The target is a glutaredoxin family protein from Chitinilyticum.

Target sequence: MTDACRPLLRVYGHAYCSLCKEMLAALRQWPEPLQVEWVDIEGHNDLESRFGELVPVLCGEDGVTICHYHLDSLALDAYLADFR

Starting binder: NNFFNALFAEIAGKLREMQEELAAMKEAVEASEKLSPEQKRAFLERIDVLNEEIEILLAQGAGTEEEVEEALLQEKGIAKHIRRLGRRLREAAQ

Structure prediction before any mutation:
């Protein structure tokens, strides 16, 4: 119910990516405080191979993909429900 | 100023050429007898997202020097992703 129960979310993307900026902005507008880590995949072959055609990708701290391209608020809310 | 307006106009021209390439890829995906329905959906989704990136950048228009310089980097990134997608489409459709 407090900060101790909030998962660390990760957004994978590229620095020069408008949809990445839009997803991060949407996460900052989320009604509850979120812990969000930005991960630039440029130059990391494994991340490029896994996510490069899907950026931006939002993942939970356990590595599960929550959504990609655009923030899916229902998917994120369902994910966060396990931590409330 | 006029210099950065002209530079953005050149960037916009390249972006519109990329939209034509994406449209041609979309037709190839839809017409393919080699791609599975799931592969077609994935390719079409990526094409739509790349086109969305182009539309956002075109809608920005010319701006400050920093904005135009950033737009150039975005244009180069989109071009790279389109080339990679085209290569993957050719490989999958063989």
């Amino acid at each position: 119910m407090t900060d101790a129960c909030r998962p660390l979310l990760r957004v994978y993307g590229h620095a020069y990516c408008s949809l990445c900026k839009e997803m991060l902005a949407a996460l900052r507008q989320w009604p509850e405080p979120l812990q969000v880590e930005w991960v630039d995949i440029e130059g990391h072959n494994d991340l490029e191979s896994r996510f490069g055609e899907l950026v931006p990708v939002l993942c939970g701290e356990d590595g599960v993909t929550i959504c990609h391209y655009h923030l899916d608020s229902l998917a994120l809310d369902a994910y966060l429900a396990d931590f409330r | 100023n006029n210099f950065f307006n002209a530079l953005f106009a050149e960037i916009a021209g390249k972006l519109r050429e990329m939209q034509e390439e994406l449209a041609a890829m979309k037709e190839a995906v839809e017409a393919s007898e080699k791609l599975s329905p799931e592969q077609k959906r994935a390719f079409l989704e990526r094409i739509d997202v790349l086109n969305e990136e182009i539309e956002i950048l075109l809608a920005q228009g010319a701006g400050t020097e920093e904005e135009v310089e950033e737009a150039l980097l975005q244009e180069k990134g989109i071009a790279k992703h389109i080339r990679r997608l085209g290569r993957r489409l050719r490989e999958a459709a063989q």

All structures and binding outcomes here are computed predictions, not measurements.

## Position 53

The first candidate mutates binder glutamate 53 to alanine, which is predicted to weaken binding greatly. Glu53 lies against target Ser18 and Leu19 and hydrogen-bonds to their backbone. Alanine's side chain cannot accept those bonds, which may be why the model finds no reliable placement.

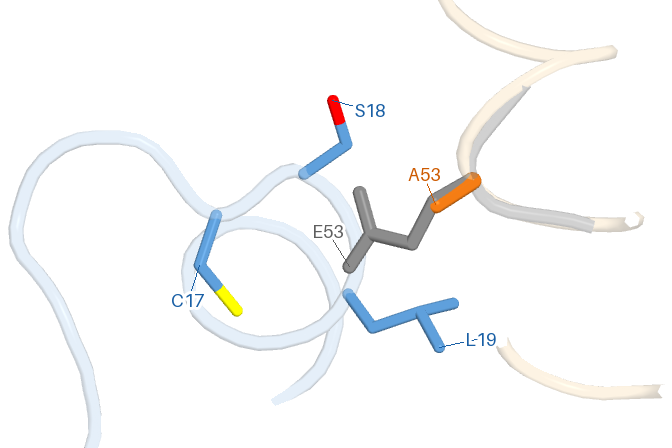
Binder glutamate 53 to alanine overlaid on the earlier pose, with the old side chain gray, the new one orange, and target Cys17, Ser18 and Leu19 blue. Only one of the repeated predictions is pictured each time, with dashes for its possible hydrogen bonds; the text counts only contacts that most of the models share.

## Positions 49 and 73

Changing valine 49 to alanine and leucine 73 to phenylalanine is expected to hurt badly. Binder Val49 rests against target Tyr69, and binder Leu73 against target Tyr16. The new pose is uncertain, and neither mutation can be singled out.

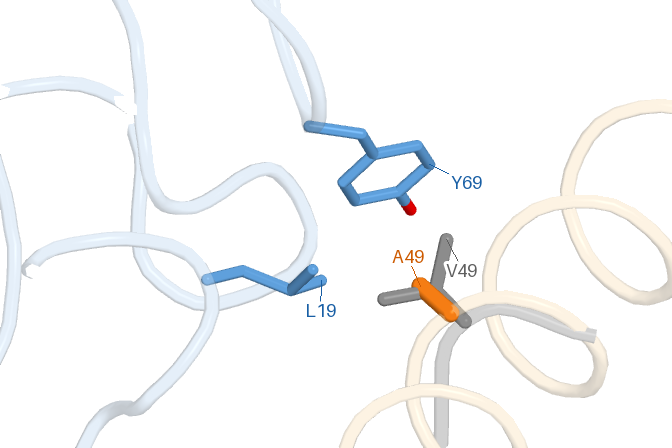
Valine 49 to alanine, with target Leu19 and Tyr69.

## Position 52

Glutamate 52 to serine is predicted to destabilize the complex severely. From the binder's second helix, Glu52 contacts target Leu19 and His70 and hydrogen-bonds to the histidine. Serine may be too short to do the same.

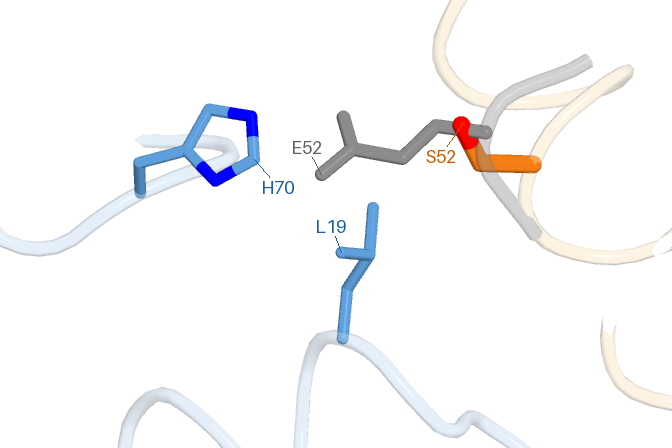
Glutamate 52 to serine, beside target Leu19 and His70.

## Positions 52 and 88

Together, glutamate 52 to isoleucine and arginine 88 to methionine are expected to reduce affinity sharply. Isoleucine cannot hydrogen-bond to target His70, and methionine cannot keep binder Arg88's salt bridge to the target's Glu53. Either loss could explain the unresolved pose.

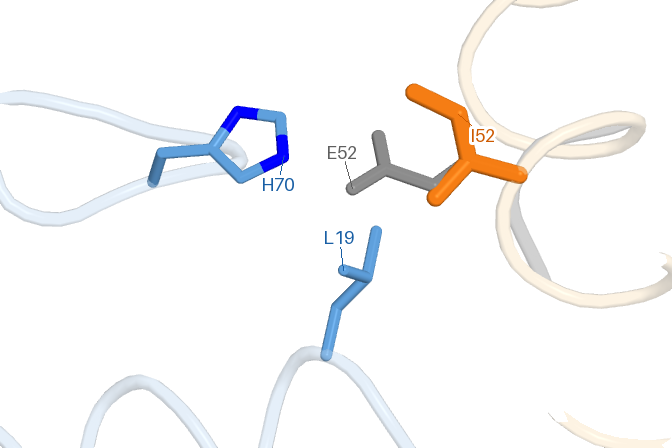
Glutamate 52 to isoleucine overlaid on the earlier pose, near target Leu19 and His70.

## Charge at position 52

With glutamate 52 to arginine, binding is predicted to be heavily impaired. Binder Glu52 sits near negatively charged target Glu22, so a positive charge might seem attractive, yet no dependable pose emerges. All three replacements remove the carboxylate, suggesting that its bond to target His70 outweighs the repulsion.

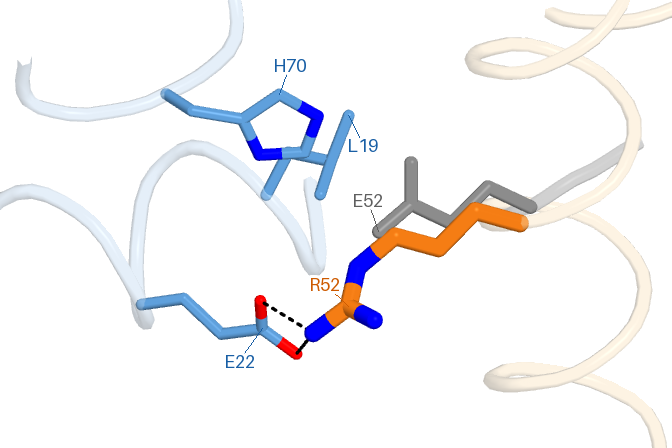
Glutamate 52 to arginine, with target Leu19, Glu22 and His70.

## Positions 53 and 70

Glutamate 53 to proline, paired with glutamate 70 to isoleucine, is expected to hurt a great deal. The pair gives up the hydrogen bonds to target Ser18 and Leu19 and a salt bridge to target Lys21. Proline may also distort the second helix.

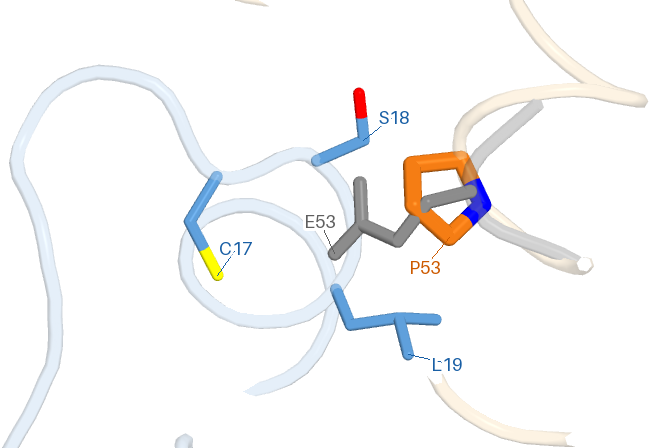
Glutamate 53 to proline overlaid on the earlier pose, by target Cys17, Ser18 and Leu19.

## Positions 57 and 73

Leucine 57 to valine plus leucine 73 to phenylalanine is predicted to improve binding. Binder Leu57 has no consistent target contact, while Val57 grazes Ser18. On the third helix, Phe73 keeps leucine's contact with target Tyr16 and also reaches Ala15. Binder His81 now touches and hydrogen-bonds to target Tyr16, while binder Glu70 loses touch with it.

Better coverage of this tyrosine may explain the gain, though the mutations share the credit. Both enter the working design.

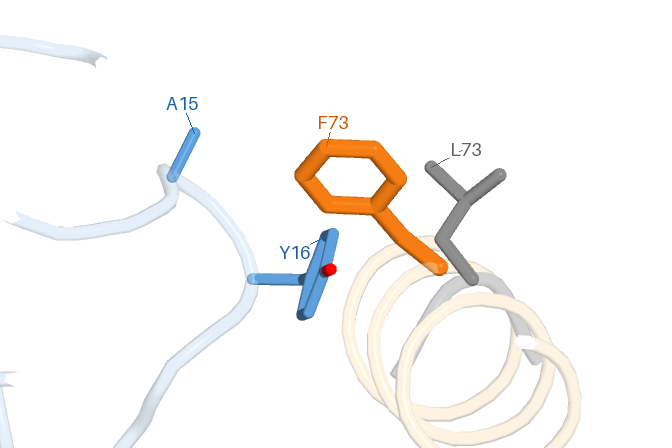
Leucine 73 to phenylalanine, beside target Ala15 and Tyr16.

## Position 49

On its own, valine 49 to alanine is predicted to weaken binding substantially. The mutation trims a hydrophobic side chain lying against target Tyr69, and the pose becomes uncertain. In this version of the binder, that contact may need valine's bulk.

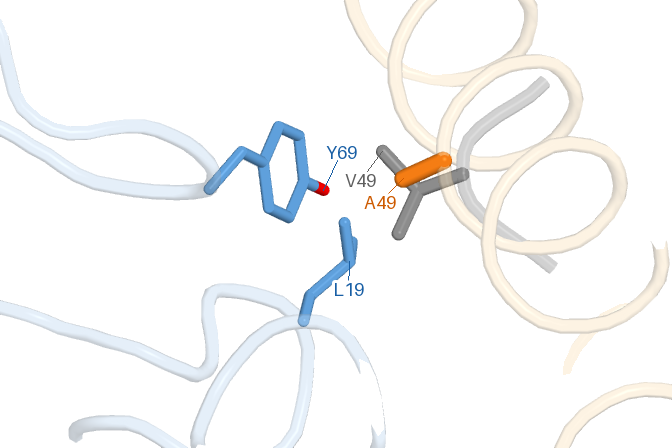
Valine 49 to alanine, near target Leu19 and Tyr69.

## Positions 57, 70 and 85

This candidate combines valine 57 to isoleucine, glutamate 70 to glutamine and leucine 85 to arginine, and is expected to reduce affinity greatly. Binder Val57 and Leu85 only brush target Ser18 and Glu53, respectively. Neutral glutamine forfeits the salt bridge to target Lys21, a plausible cause that cannot be separated from the other changes.

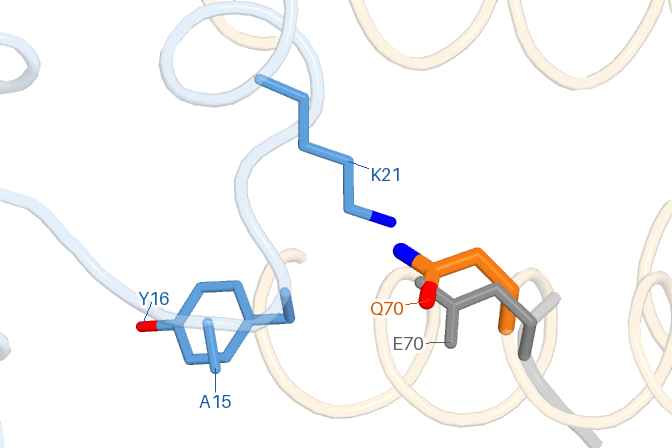
Glutamate 70 to glutamine overlaid on the earlier pose, with target Ala15, Tyr16 and Lys21.

## Position 45

Glutamate 45 to alanine is expected to hurt. Binder Glu45 leans against target Tyr69, which the shorter alanine hardly reaches. Lost contact may contribute to the decline.

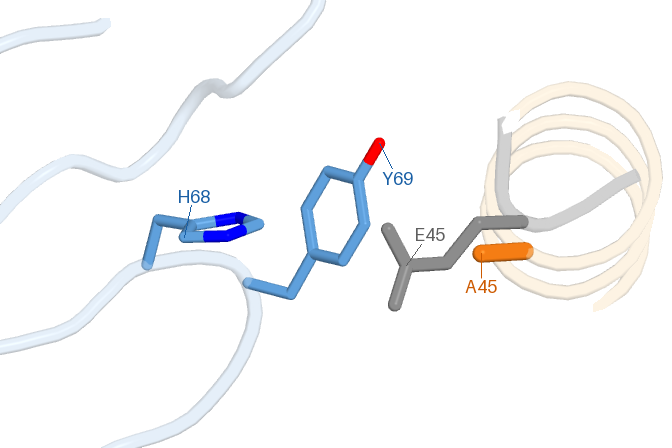
Glutamate 45 to alanine, by target His68 and Tyr69.

## Positions 74 and 77

Mutating glutamine 74 to asparagine and glycine 77 to tyrosine is predicted to destabilize the complex markedly. Binder Gln74 hydrogen-bonds to target Ser18, and Gly77 skims target Tyr16. The pair shortens a polar side chain and adds a large ring, but without a trustworthy pose the cause is unclear.

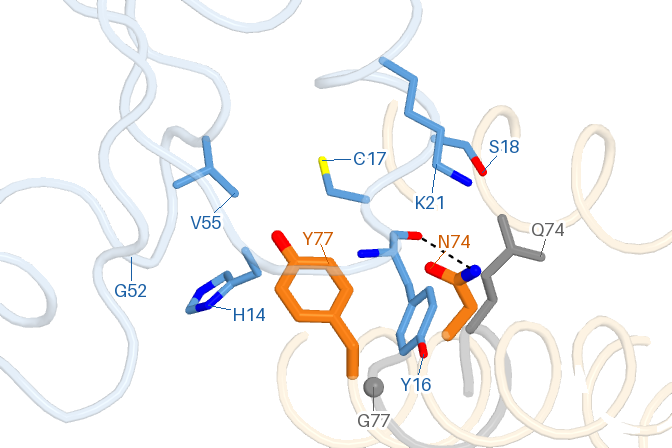
Glutamine 74 to asparagine and glycine 77 to tyrosine, with target residues including His14, Tyr16, Cys17 and Ser18.

## Length at position 53

Glutamate 53 to aspartate is predicted to impair binding severely. In the working design, binder Glu53 nestles against target Cys17, Ser18 and Leu19, bonding to the backbone of the last two. Aspartate keeps the charge but is one carbon shorter, so reach appears to matter too.

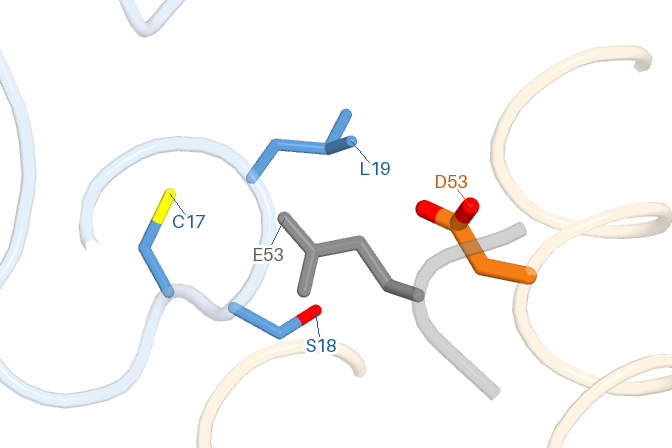
Glutamate 53 to aspartate, near target Cys17, Ser18 and Leu19.

## Positions 49, 74 and 77

Combining valine 49 to alanine, glutamine 74 to asparagine and glycine 77 to tyrosine is predicted to strengthen binding greatly. Binder Tyr77 spreads across target His14, Tyr16 and Cys17, a surface glycine leaves largely uncovered. Binder Asn74 bonds to the backbone of target Tyr16, replacing glutamine's bond to Ser18, and Ala49 still meets target Tyr69.

Elsewhere, binder Ile56 gains contact with target Glu22. Binder Glu45 largely withdraws from target Tyr69, Phe73 leaves target Ala15, and His81 loses its hydrogen bond to target Tyr16.

Both the alanine alone and the other two without it are expected to hurt, so these mutations depend on their context. Perhaps the smaller residue at 49 lets the binder settle into a position that accommodates the tyrosine. All three join the working design.

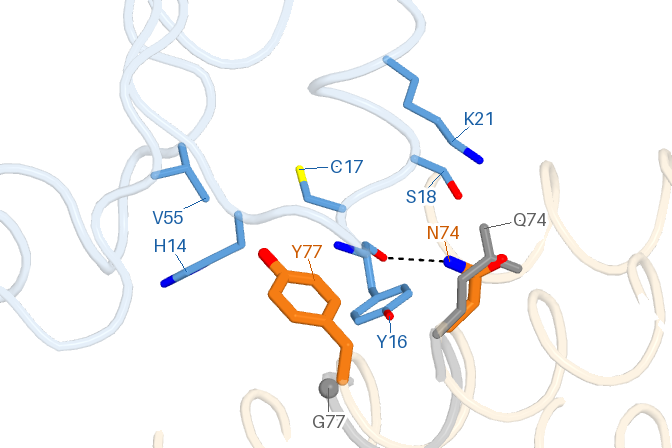
Glycine 77 to tyrosine and glutamine 74 to asparagine, with target residues including His14, Tyr16, Cys17 and Ser18.

## Position 91

Glutamate 91 to arginine is expected to help. Neither side chain makes lasting contact with the target, although binder Tyr77 gains a hydrogen bond to target His14. The effect seems indirect, perhaps through the added positive charge facing an acidic target. The working design keeps Arg91.

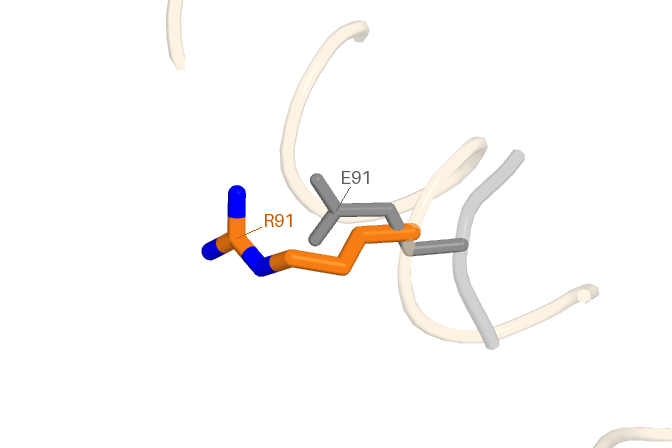
Glutamate 91 to arginine, with no target residue close enough to draw.

## Position 45 again

Glutamate 45 to threonine is expected to reduce affinity steeply. Binder Glu45 now only brushes target His68 and Tyr69, and threonine actually makes firmer contact with Tyr69. Meanwhile, binder Tyr77 loses its hydrogen bond to target His14. That loss may contribute, but the contacts do not fully explain so large a drop.

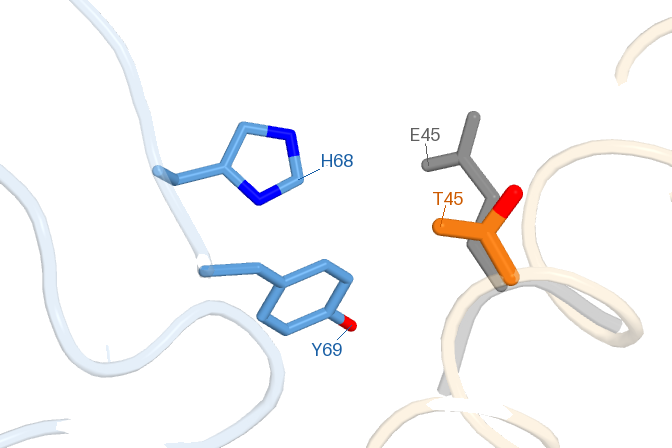
Glutamate 45 to threonine, beside target His68 and Tyr69.

## Position 80

Lysine 80 to tyrosine is predicted to weaken binding drastically. Binder Lys80 forms a salt bridge with target Glu42. A bulky neutral ring cannot replace that charge pairing, which may be why the pose becomes unreliable.

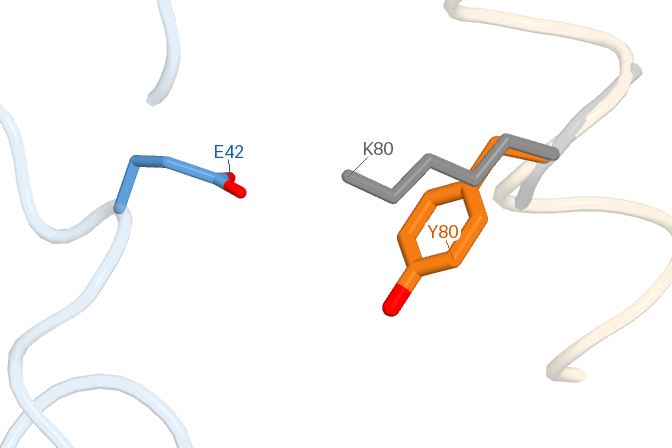
Lysine 80 to tyrosine overlaid on the earlier pose, near target Glu42.

## Positions 53, 57 and 88

Glutamate 53 to serine, valine 57 to tyrosine and arginine 88 to asparagine are together expected to hurt badly. The candidate removes the carboxylate bonded to the target backbone, adds bulk near target Ser18 and gives up the salt bridge to the target's Glu53. Earlier results make position 53 a likely contributor.

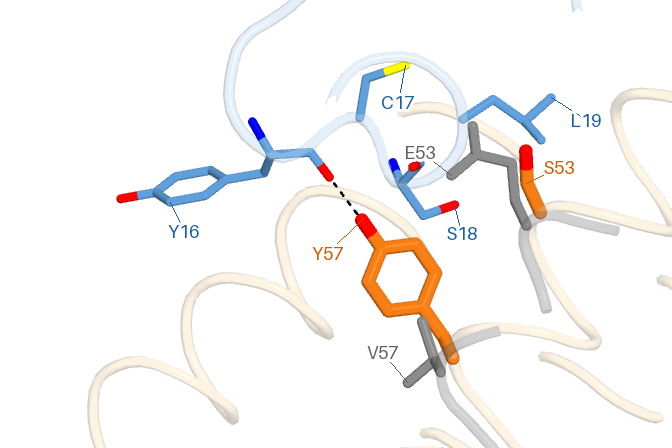
Glutamate 53 to serine and valine 57 to tyrosine, with target Tyr16, Cys17, Ser18 and Leu19.

## What the target wants

The best design carries Ala49, Val57, Phe73, Asn74, Tyr77 and Arg91. It has a confidently modelled interface and is predicted to bind far more strongly than the starting binder.

Final binder: NNFFNALFAEIAGKLREMQEELAAMKEAVEASEKLSPEQKRAFLERIDALNEEIEIVLAQGAGTEEEVEEALFNEKYIAKHIRRLGRRLRRAAQ

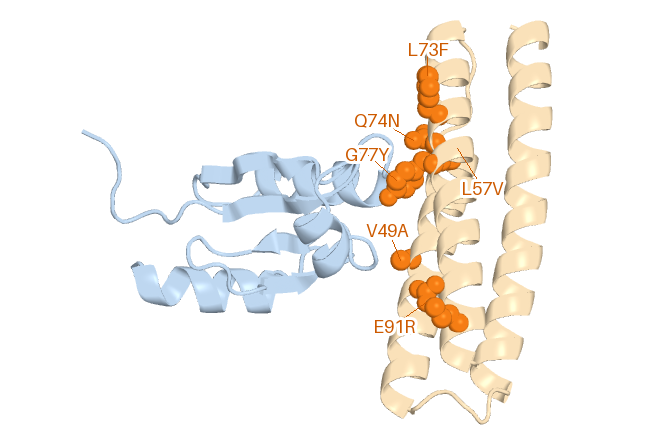
The final complex, with the target pale blue, the binder pale orange and side chains that differ from the start as orange spheres.

The predictions favor two glutamates on the binder's second helix: Glu53 reaching the backbone of target Ser18 and Leu19, and Glu52 bonding to target His70. On the third helix, they favor aromatic Phe73 and Tyr77 around target Tyr16, with Asn74 bonding to its backbone. The gain from Asn74 and Tyr77 appears only alongside a small Ala49 against target Tyr69.

Complementary charges complete the modelled interface. Binder Glu70 pairs with target Lys21, Lys80 with target Glu42, and Arg46 and Arg88 with the target's Glu53. Arginine is also preferred at binder position 91, outside the contact surface.

The predictions argue against replacing binder Glu52 or Glu53, even with aspartate at 53, and against shortening Glu45. They also discourage removing salt bridges, although only Lys80 is tested in isolation.